Antibody Fv variants against a Mesorhizobium DUF2188 domain-containing protein

The target was a DUF2188 domain-containing protein from Mesorhizobium: MICCMKVFQASFRGVAITAAKYYVFKEGDRWKIRYDGKEYPYDSNSDAVLAAVKAAKAAASCGYDAEVVTQGVDLKWRTEWAS

The starting Fv, numbered sequentially along its heavy (H:) and light (L:) chains, was: VH: EVQLVQSGAEVKKPGESLKISCKGSGYIPINLLIGWVRQMPGKGLEWMGIILIGNSDTRYSPSFQGQVTISADKSITTAYLQWSSLKASDTAMYYCARASVLRLGAPSYWGQGTLVTVSS VL: DIVMTQTPLSSPVTLGQPASISCRSSQSLLDSDGNTPLSWLQQRPGQPPRLLIYKVSYWFSGVPDRFSGSGAGTDFTLKISRVEAEDVGVYYCMQSVQDPYTFGGGTKVEIK

Predicted complex (target, then binder):
Amino acid sequence: MICCMKVFQASFRGVAITAAKYYVFKEGDRWKIRYDGKEYPYDSNSDAVLAAVKAAKAAASCGYDAEVVTQGVDLKWRTEWAS
Amino acid sequence: EVQLVQSGAEVKKPGESLKISCKGSGYIPINLLIGWVRQMPGKGLEWMGIILIGNSDTRYSPSFQGQVTISADKSITTAYLQWSSLKASDTAMYYCARASVLRLGAPSYWGQGTLVTVSS
Amino acid sequence: DIVMTQTPLSSPVTLGQPASISCRSSQSLLDSDGNTPLSWLQQRPGQPPRLLIYKVSYWFSGVPDRFSGSGAGTDFTLKISRVEAEDVGVYYCMQSVQDPYTFGGGTKVEIK
């Protein structure tokens, strides 16, 4: 089993983790995913959420902490999926 | 998601030993942090301690240091909470919870609880 | 230890009306990275706790929008905009800024 996902290193109280965090948000007329400092455009919220959740599940299957959060019109974040 | 399944309810006498378990399944991260939480009858929640399953690194809340032992078996993704000599005051519901590192320690998933009753 | 103080201890509300729960910490929950690890938990009768809100105002998965968290420093609030029957239970705030992690004493929400 080969894990091809880009991940980042984080720590919390001395515990090192390897993690994948996907931010889904709307900018202008486009939905986007932000991951690893890069943005990927999508035509709709549902397309962006589906793609991000698929990627997060793949990362989680490799043993990484993974989550997808979506920003609402109130600019607040909601968890769509978490490992 | 992680799923946490705890061992069944226990009825014990003072002075007896006990070891209860919390088994993780589903998406198991390499660095799984499991905390133990006590809820005495009719009372609130108390954080007892936390363990990193992968290397058994353990940190106890001070009031529980030396009172219980928290341990793990990485090969079956299981955390344990144990007493060498139970007291009636140990009667409580005991929960395990996954402390989420990405959520800064928030207890994102909980076991169903293990009721421990200690009476003479 | 960081002491977490919740008020009120009990909050009887009429269905469809708002509820507001306060949590005050004995010291600032702002960590050195600029985060505030303050969570809200719900425990329905006979059930384990579940996570509602983390990092003050982030909704965990499956949590309805009628719950909202706010606050900073030492003062935090959980609001339920329109209380439903399924919201009956005890609500806890929790800090994970430093060891030991500590909970508030709980606020019981009930329908009157």
């Amino acid at each position: 089993m080969i894990c091809c996902m880009k991940v980042f290193q984080a720590s919390f109280r001395g515990v090192a983790i390897t993690a994948a965090k996907y931010y889904v948000f709307k900018e202008g007329d486009r939905w986007k995913i932000r991951y690893d400092g890069k943005e990927y455009p999508y035509d709709s919220n549902s397309d962006a959420v589906l793609a991000a959740v698929k990627a997060a599940k793949a990362a989680a299957s490799c043993g990484y902490d993974a989550e997808v959060v979506t920003q609402g019109v109130d600019l607040k974040w909601r968890t769509e999926w978490a490992s | 998601e992680v799923q946490l399944v705890q061992s069944g309810a226990e009825v014990k006498k003072p002075g007896e030993s006990l070891k209860i378990s919390c088994k993780g399944s589903g998406y198991i991260p390499i660095n799984l942090l499991i905390g133990w939480v006590r809820q005495m009858p009719g009372k609130g929640l108390e954080w007892m301690g936390i363990i990193l399953i992968g290397n058994s690194d353990t940190r106890y809340s001070p009031s529980f240091q030396g009172q219980v032992t928290i341990s793990a078996d990485k090969s079956i993704t299981t955390a344990y909470l144990q007493w060498s000599s139970l007291k009636a005051s140990d009667t409580a519901m005991y929960y395990c919870a996954r402390a989420s590192v990405l959520r800064l320690g928030a207890p994102s998933y909980w076991g169903q609880g293990t009721l421990v009753t200690v009476s003479s | 230890d960081i002491v977490m103080t919740q008020t009120p201890l009990s909050s009887p509300v009429t269905l469809g009306q708002p509820a507001s729960i306060s949590c005050r910490s004995s010291q600032s929950l702002l960590d050195s990275d600029g985060n505030t690890p303050l969570s809200w938990l719900q425990q329905r009768p006979g059930q384990p706790p579940r996570l509602l809100i983390y990092k003050v105002s982030y909704w965990f998965s499956g949590v309805p929008d009628r719950f909202s968290g706010s606050g900073a420093g030492t003062d935090f609030t959980l609001k339920i905009s329109r209380v439903e029957a399924e919201d009956v239970g005890v609500y806890y705030c929790m800090q994970s800024v430093q060891d030991p992690y500590t909970f508030g004493g709980g606020t019981k929400v009930e329908i009157k």

All structures and binding effects were predicted by computation, and experiments might show otherwise.

The first mutant was H:Arg103Tyr + L:Tyr58Asp. In the starting design, H:Arg103 in CDR-H3 formed a salt bridge with target Glu67, and L:Tyr58 in CDR-L2 lay against target Trp77. The pair was expected to hurt binding severely. No reliable complex was modelled, so the new contacts were unknown, and this mutant alone could not show which edit was responsible.

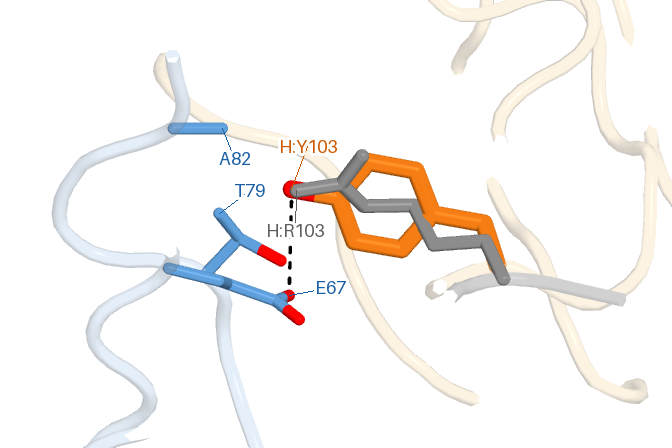
H:Arg103Tyr is shown with target Glu67, Thr79 and Ala82, with the old side chain gray, the new one orange and the target residues blue. Dashes in these pictures mark polar contacts in a single prediction; only those that persist from model to model count as bonds in the text.

H:Arg103Tyr was then made alone, again replacing the partner of target Glu67. It too was expected to hurt greatly, and the binding arrangement remained uncertain. The heavy-chain edit was therefore enough to cause a large loss, probably because a neutral, rigid ring could not replace a flexible positive side chain beside the carboxylate.

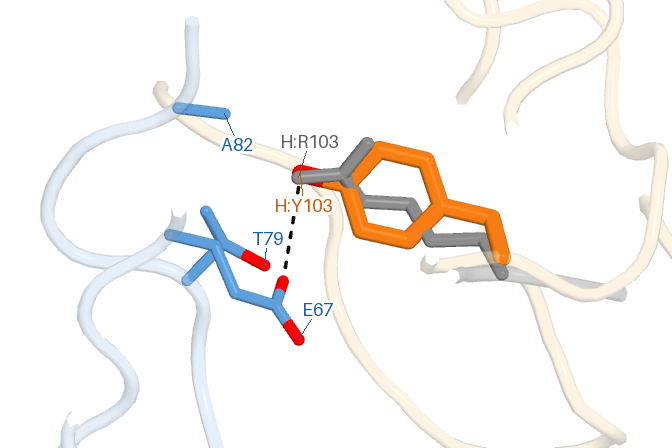
H:Arg103Tyr is shown as a single edit near target Glu67, Thr79 and Ala82.

L:Phe60Thr shortened a CDR-L2 residue that only grazed target Thr79 and Ala82. Predicted binding was essentially unchanged, and the edit was not kept. The threonine still brushed Thr79. Hydrogen bonds from H:Tyr109 and L:Tyr54 disappeared, while H:Arg103 gained one to target Thr79 and H:Ile30 met target Tyr64, so the gains and losses may have cancelled.

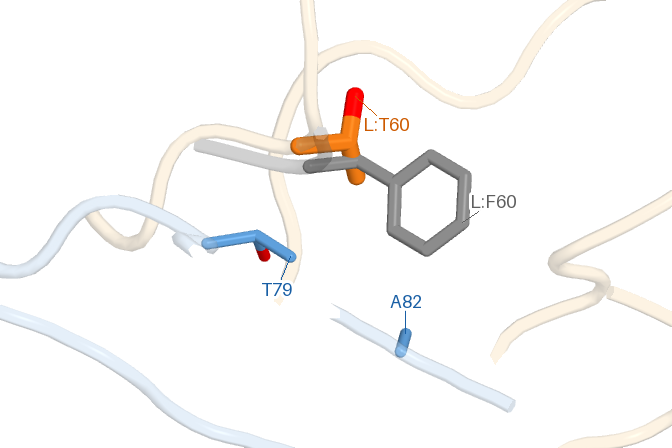
L:Phe60Thr is shown beside target Thr79 and Ala82.

The next mutant was H:Arg59His + H:Leu102Phe. H:Arg59 in CDR-H2 had hydrogen-bonded to the backbone of target Arg13, while H:Leu102 in CDR-H3 sat among target Ala19, Asp65, Ala66 and Glu67. Together the edits were expected to hurt badly, and the Fv could not be placed with confidence. Histidine may have been too short to reach the backbone, or phenylalanine too bulky for its site; the effects were not separated.

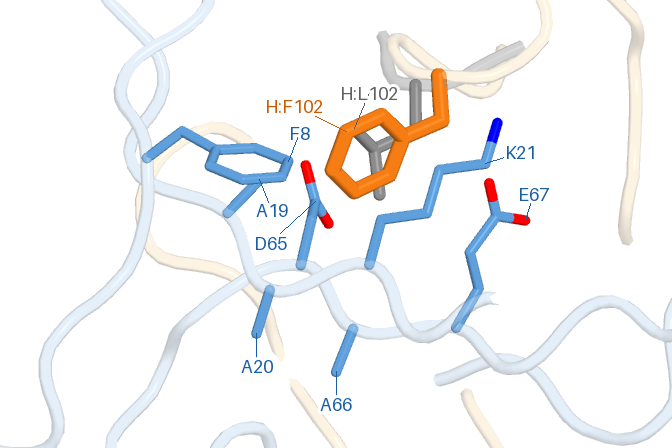
H:Leu102Phe is shown among target residues including Phe8, Ala19, Asp65 and Glu67.

H:Leu102His + L:Val97Tyr changed the same leucine along with a CDR-L3 valine whose backbone hydrogen-bonded to target Arg13. This combination was also expected to hurt severely, and it gave no dependable structure. A polar ring may have been a poor substitute for leucine's aliphatic surface, although the tyrosine could also have contributed.

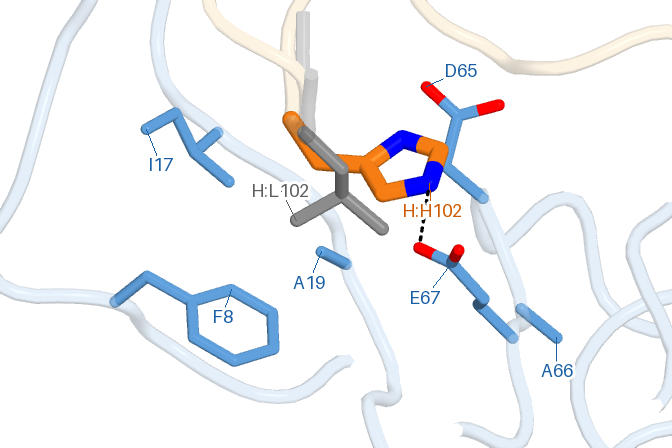
H:Leu102His is shown with target residues including Ile17, Ala19, Asp65 and Glu67.

In H:Pro29Trp + L:Ser96Asp, the original CDR-H1 proline lay at the edge of target Gly63 and Asp65, and the CDR-L3 serine bonded through its backbone to target Arg13. The mutant was expected neither to help nor to hurt, so the starting design stayed. Neither new residue held a steady target contact. H:Ile30 lost its backbone bond to target Gly63, but H:Asn31 switched its hydrogen bond from target Ala16 to Gly63, perhaps compensating.

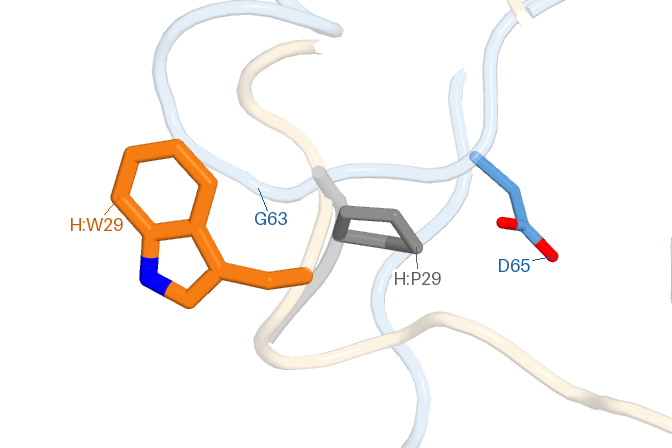
H:Pro29Trp is shown with target Gly63 and Asp65.

H:Tyr109Ser removed a CDR-H3 ring whose hydroxyl bonded to the backbone of target Ala82. The edit was expected to hurt. The resulting complex was too uncertain to assign contacts, but serine probably could not carry its hydroxyl far enough to make the same bond.

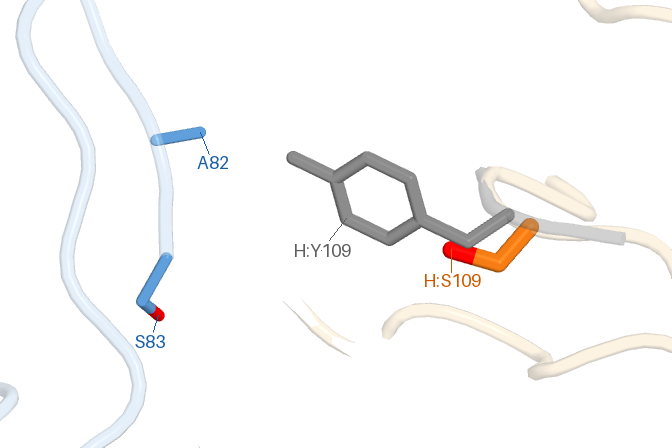
H:Tyr109Ser is shown near target Ala82 and Ser83.

L:Tyr58Asp, made alone, replaced the ring resting on target Trp77 with a short acidic side chain. It was expected to help, and the mutant became the best design so far. The aspartate made only marginal contact with Trp77; elsewhere, H:Val101 gained packing against target Val15 and H:Leu102 lost it against target Ala66. These contacts did not clearly explain the gain, but the result pointed to H:Arg103Tyr as the liability in the first mutant.

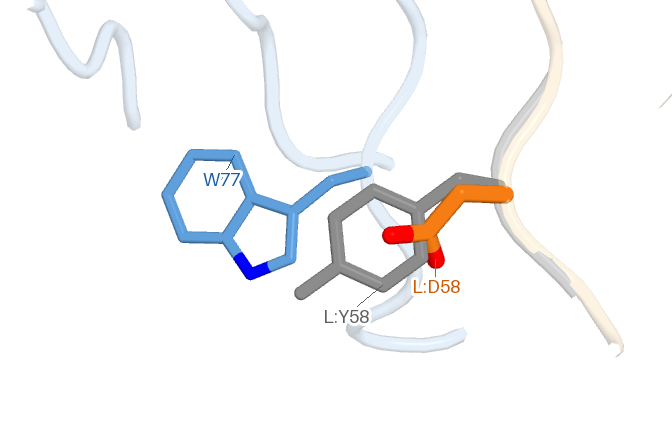
L:Tyr58Asp is shown beside target Trp77.

With L:Asp58 carried forward, H:Arg98Phe replaced a CDR-H3 arginine that formed a salt bridge with target Asp65 and a hydrogen bond to the backbone of target Ser83. This was expected to hurt greatly, and no trustworthy arrangement emerged. A phenyl ring can supply neither interaction, which likely accounted for the loss.

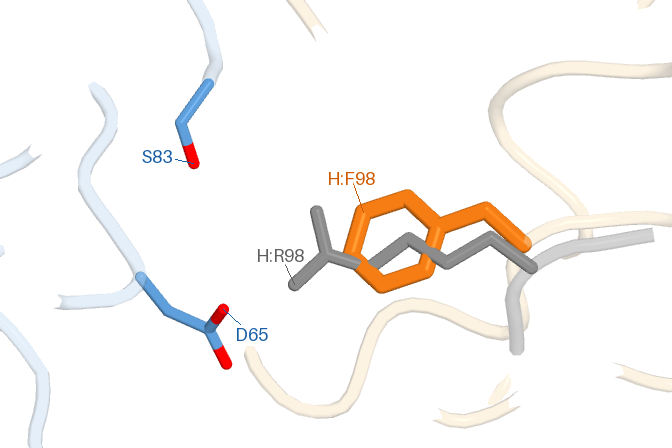
H:Arg98Phe is shown with target Asp65 and Ser83.

H:Leu102Tyr + L:Asp99Tyr followed. In the best design so far, H:Leu102 contacted target Phe8, Ile17, Ala19, Asp65 and Glu67, and L:Asp99 in CDR-L3 formed a salt bridge with target Arg13. The edits were expected to hurt severely and left the binding geometry unresolved. Every ring tried at H:102 had accompanied a large loss, suggesting a site shaped for leucine, but each came with another edit, here one that removed a charge pair.

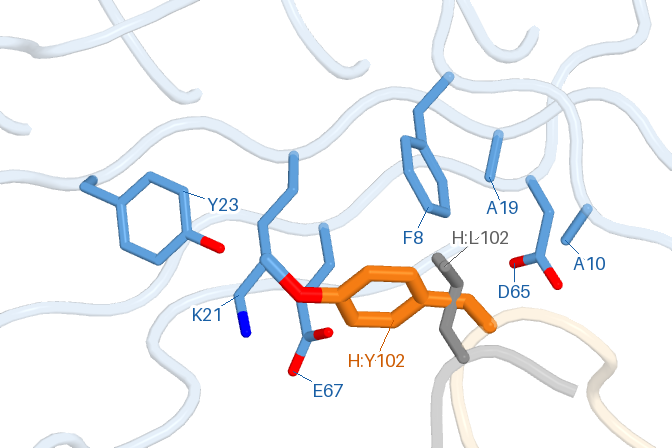
H:Leu102Tyr is shown among target residues including Phe8, Ala19, Lys21, Asp65 and Glu67.

H:Leu52Trp enlarged a CDR-H2 residue in contact with target Val15. The substitution was expected to hurt. Although the tryptophan reached target Phe12 as well as Val15, H:Leu33 and H:Val101 lost their hold on Val15, and H:Leu102 came away from target Ile17. The indole appeared to displace neighbours from a shared hydrophobic patch.

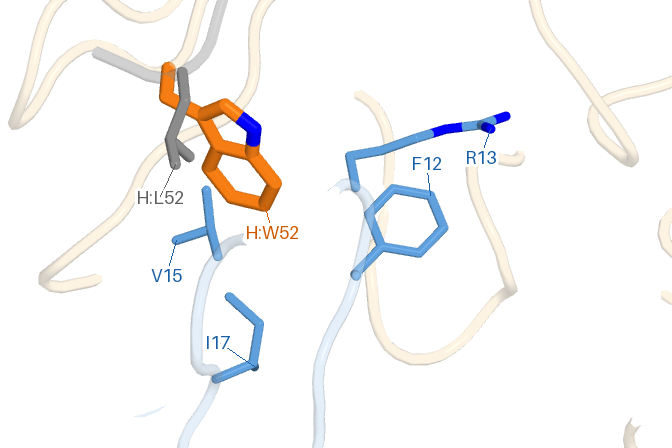
H:Leu52Trp is shown with target Phe12, Arg13, Val15 and Ile17.

H:Arg103Met exchanged the salt-bridge partner of target Glu67 for a flexible, uncharged residue. This too was expected to hurt. Methionine only skimmed target Glu67, Thr79 and Ala82, and a new hydrogen bond from L:Tyr54 to Glu67 evidently did not make up the difference. Taken with the tyrosine mutant, this suggested that positive charge mattered at H:103.

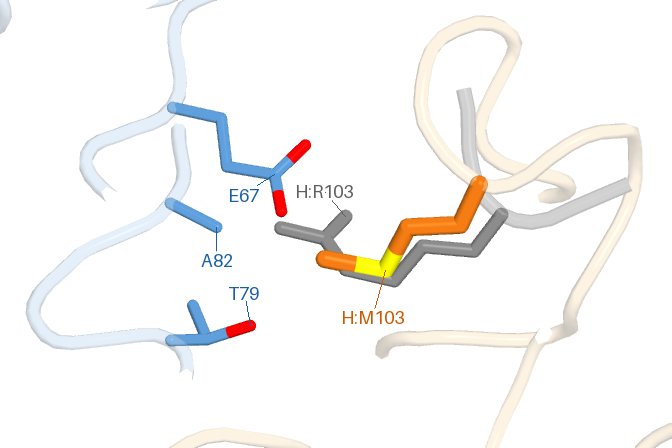
H:Arg103Met is shown near target Glu67, Thr79 and Ala82.

H:Leu32Met altered a CDR-H1 residue with no persistent target contact. The edit was expected to help and joined L:Asp58 in the best design so far. Methionine made no lasting contact either, and a backbone bond between H:Glu1 and target Ala82 was lost. The contacts thus offered no explanation, though an effect on the loop's own packing was possible.

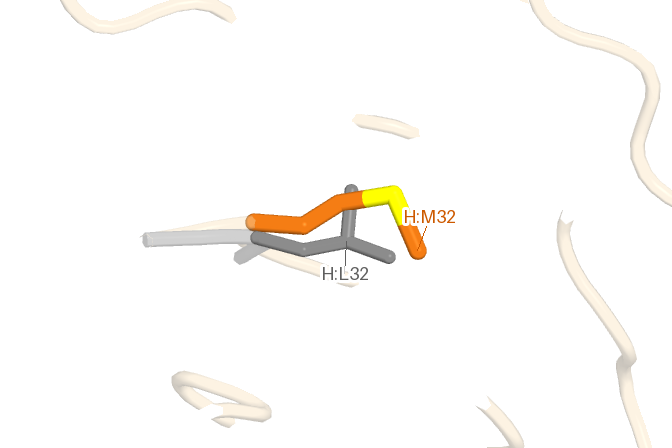
H:Leu32Met is shown with no target residue close enough to draw.

Nearby in CDR-H1, H:Ile30Tyr replaced a residue that lay against target Gly63 and shared a backbone hydrogen bond with it. The larger side chain was expected to hurt. Tyrosine kept those interactions, added packing with target Cys62 and Tyr64, and bonded to the Cys62 backbone. However, H:Tyr27, H:Asn31 and H:Leu33 lost contacts with target Lys57, Ala16 and Val15, respectively, so the local gain may have shifted the rest of the loop.

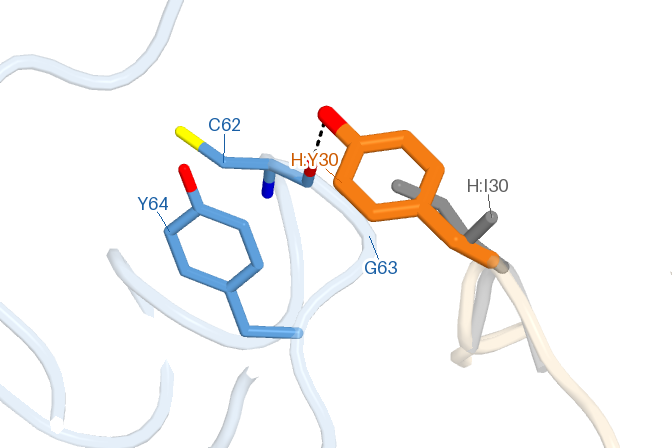
H:Ile30Tyr is shown with target Cys62, Gly63 and Tyr64.

L:Val97Leu lengthened the CDR-L3 residue whose backbone bonded to target Arg13. It made no appreciable difference to predicted binding and was not retained. The hydrogen bond persisted, consistent with a main-chain interaction that either aliphatic residue could provide.

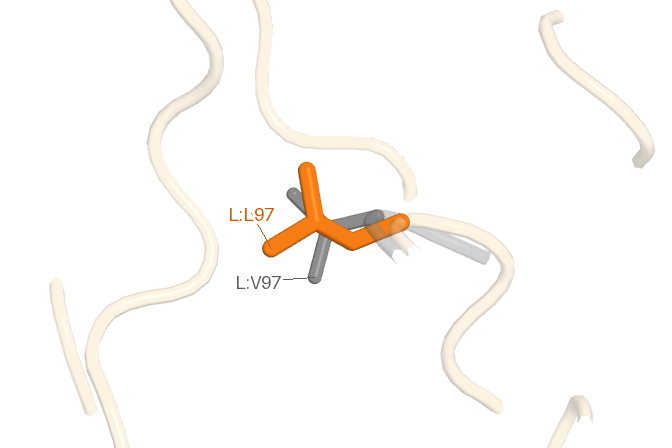
L:Val97Leu is shown without target residues, none being near enough to draw.

H:Pro29Gln + L:Asp99Trp replaced the proline bordering target Gly63 and Asp65 and the aspartate paired with target Arg13. The mutant was expected to hurt binding badly. Glutamine packed against Asp65 and hydrogen-bonded to it, but the H:Arg98 salt bridge to that residue disappeared. Tryptophan found no stable contact, and H:Arg59 lost its bond to the Arg13 backbone. Competition for Asp65, release of Arg13 or both could have been responsible.

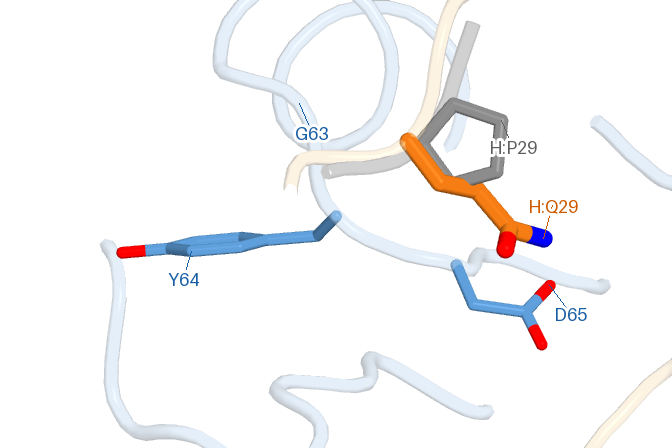
H:Pro29Gln is shown with target Gly63, Tyr64 and Asp65.

L:Asp58Trp + L:Val97Leu changed the aspartate that scarcely reached target Trp77 and the valine whose backbone bonded to target Arg13. The pair was expected to help, and both edits entered the best design so far. L:Trp58 lay against target Val69 and Trp77, while L:Leu97 kept the backbone bond. Because L:Val97Leu alone had been neutral in the same background, the tryptophan probably supplied the gain, perhaps by reaching Val69. Aromatic character alone was not the explanation, since aspartate had outperformed tyrosine here.

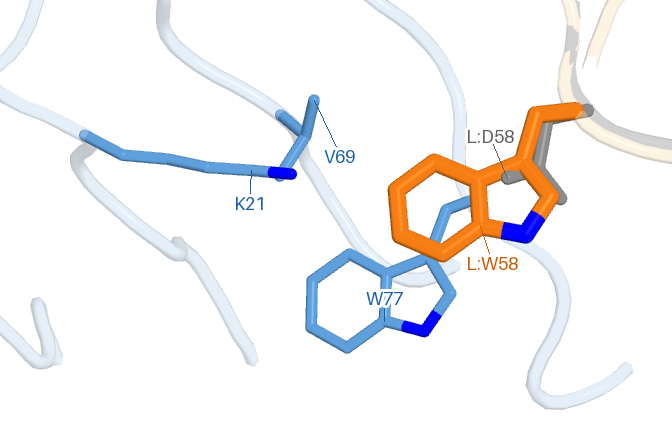
L:Asp58Trp is shown with target Lys21, Val69 and Trp77.

H:Arg98Lys + L:Phe60Leu replaced the arginine that engaged target Asp65 and Ser83 and the phenylalanine that now rested on target Thr79. These edits were expected to hurt greatly and were not kept. Lysine preserved the salt bridge but not the bond to the Ser83 backbone, and leucine made only slight contact with Thr79. As L:60 had earlier tolerated threonine, loss of arginine's branched, hydrogen-bonding tip seemed the likelier cause, although the background had changed and neither edit was tested alone.

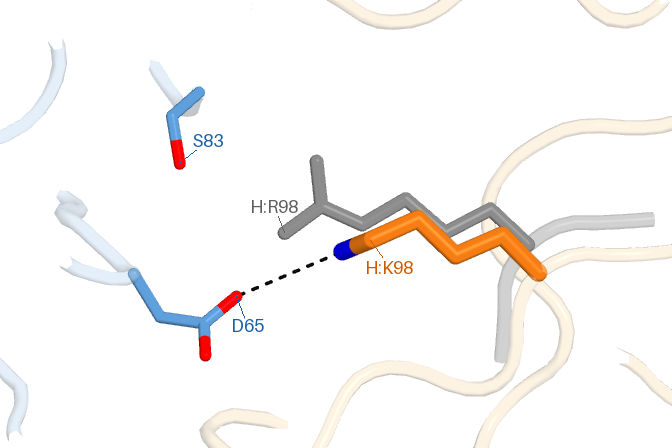
H:Arg98Lys is shown beside target Asp65 and Ser83.

The best design overall differed from the start by H:Leu32Met + L:Tyr58Trp + L:Val97Leu. Together these edits were expected to help binding greatly, and the interface was modelled with confidence. Its sequence was: VH: EVQLVQSGAEVKKPGESLKISCKGSGYIPINMLIGWVRQMPGKGLEWMGIILIGNSDTRYSPSFQGQVTISADKSITTAYLQWSSLKASDTAMYYCARASVLRLGAPSYWGQGTLVTVSS VL: DIVMTQTPLSSPVTLGQPASISCRSSQSLLDSDGNTPLSWLQQRPGQPPRLLIYKVSWWFSGVPDRFSGSGAGTDFTLKISRVEAEDVGVYYCMQSLQDPYTFGGGTKVEIK

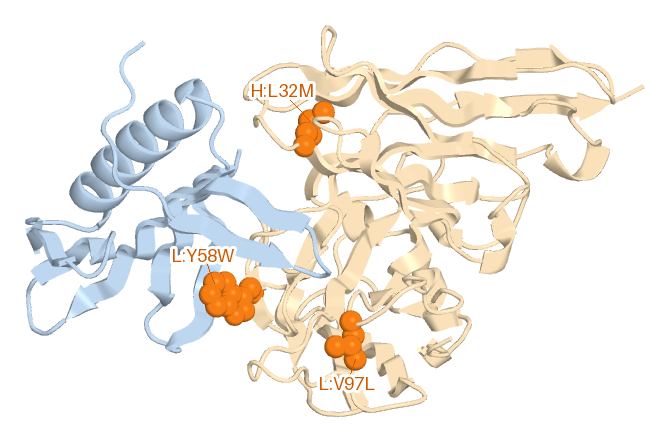
The final complex is shown with the target pale blue, the binder pale orange and the side chains that differ from the start as orange spheres.

Overall, the predictions favored a binder that met target Asp65 and Glu67 with arginines at H:98 and H:103, kept leucine at H:102 beside them, and reached the target Ala82 backbone with H:Tyr109. Aliphatic residues at H:33, H:52, H:101 and H:104 covered the target patch of Phe12, Val15 and Ile17, while H:Tyr27 lay against the target helix and H:Ile30 against target Gly63. In the light chain, tryptophan was preferred at L:58, next to the backbone pairing of L:Trp59 with target Trp77 and Thr79. H:Arg59 and the backbone of either valine or leucine at L:97 held target Arg13, and methionine was favored at H:32 without a steady contact.

The predictions disfavored uncharged residues at H:98 or H:103, a short side chain at H:109, and larger aromatics at H:30 or H:52, which gained contacts at their neighbours' expense. Lysine at H:98 and rings at H:102 or L:99 also appeared best avoided, although that evidence came only from paired edits.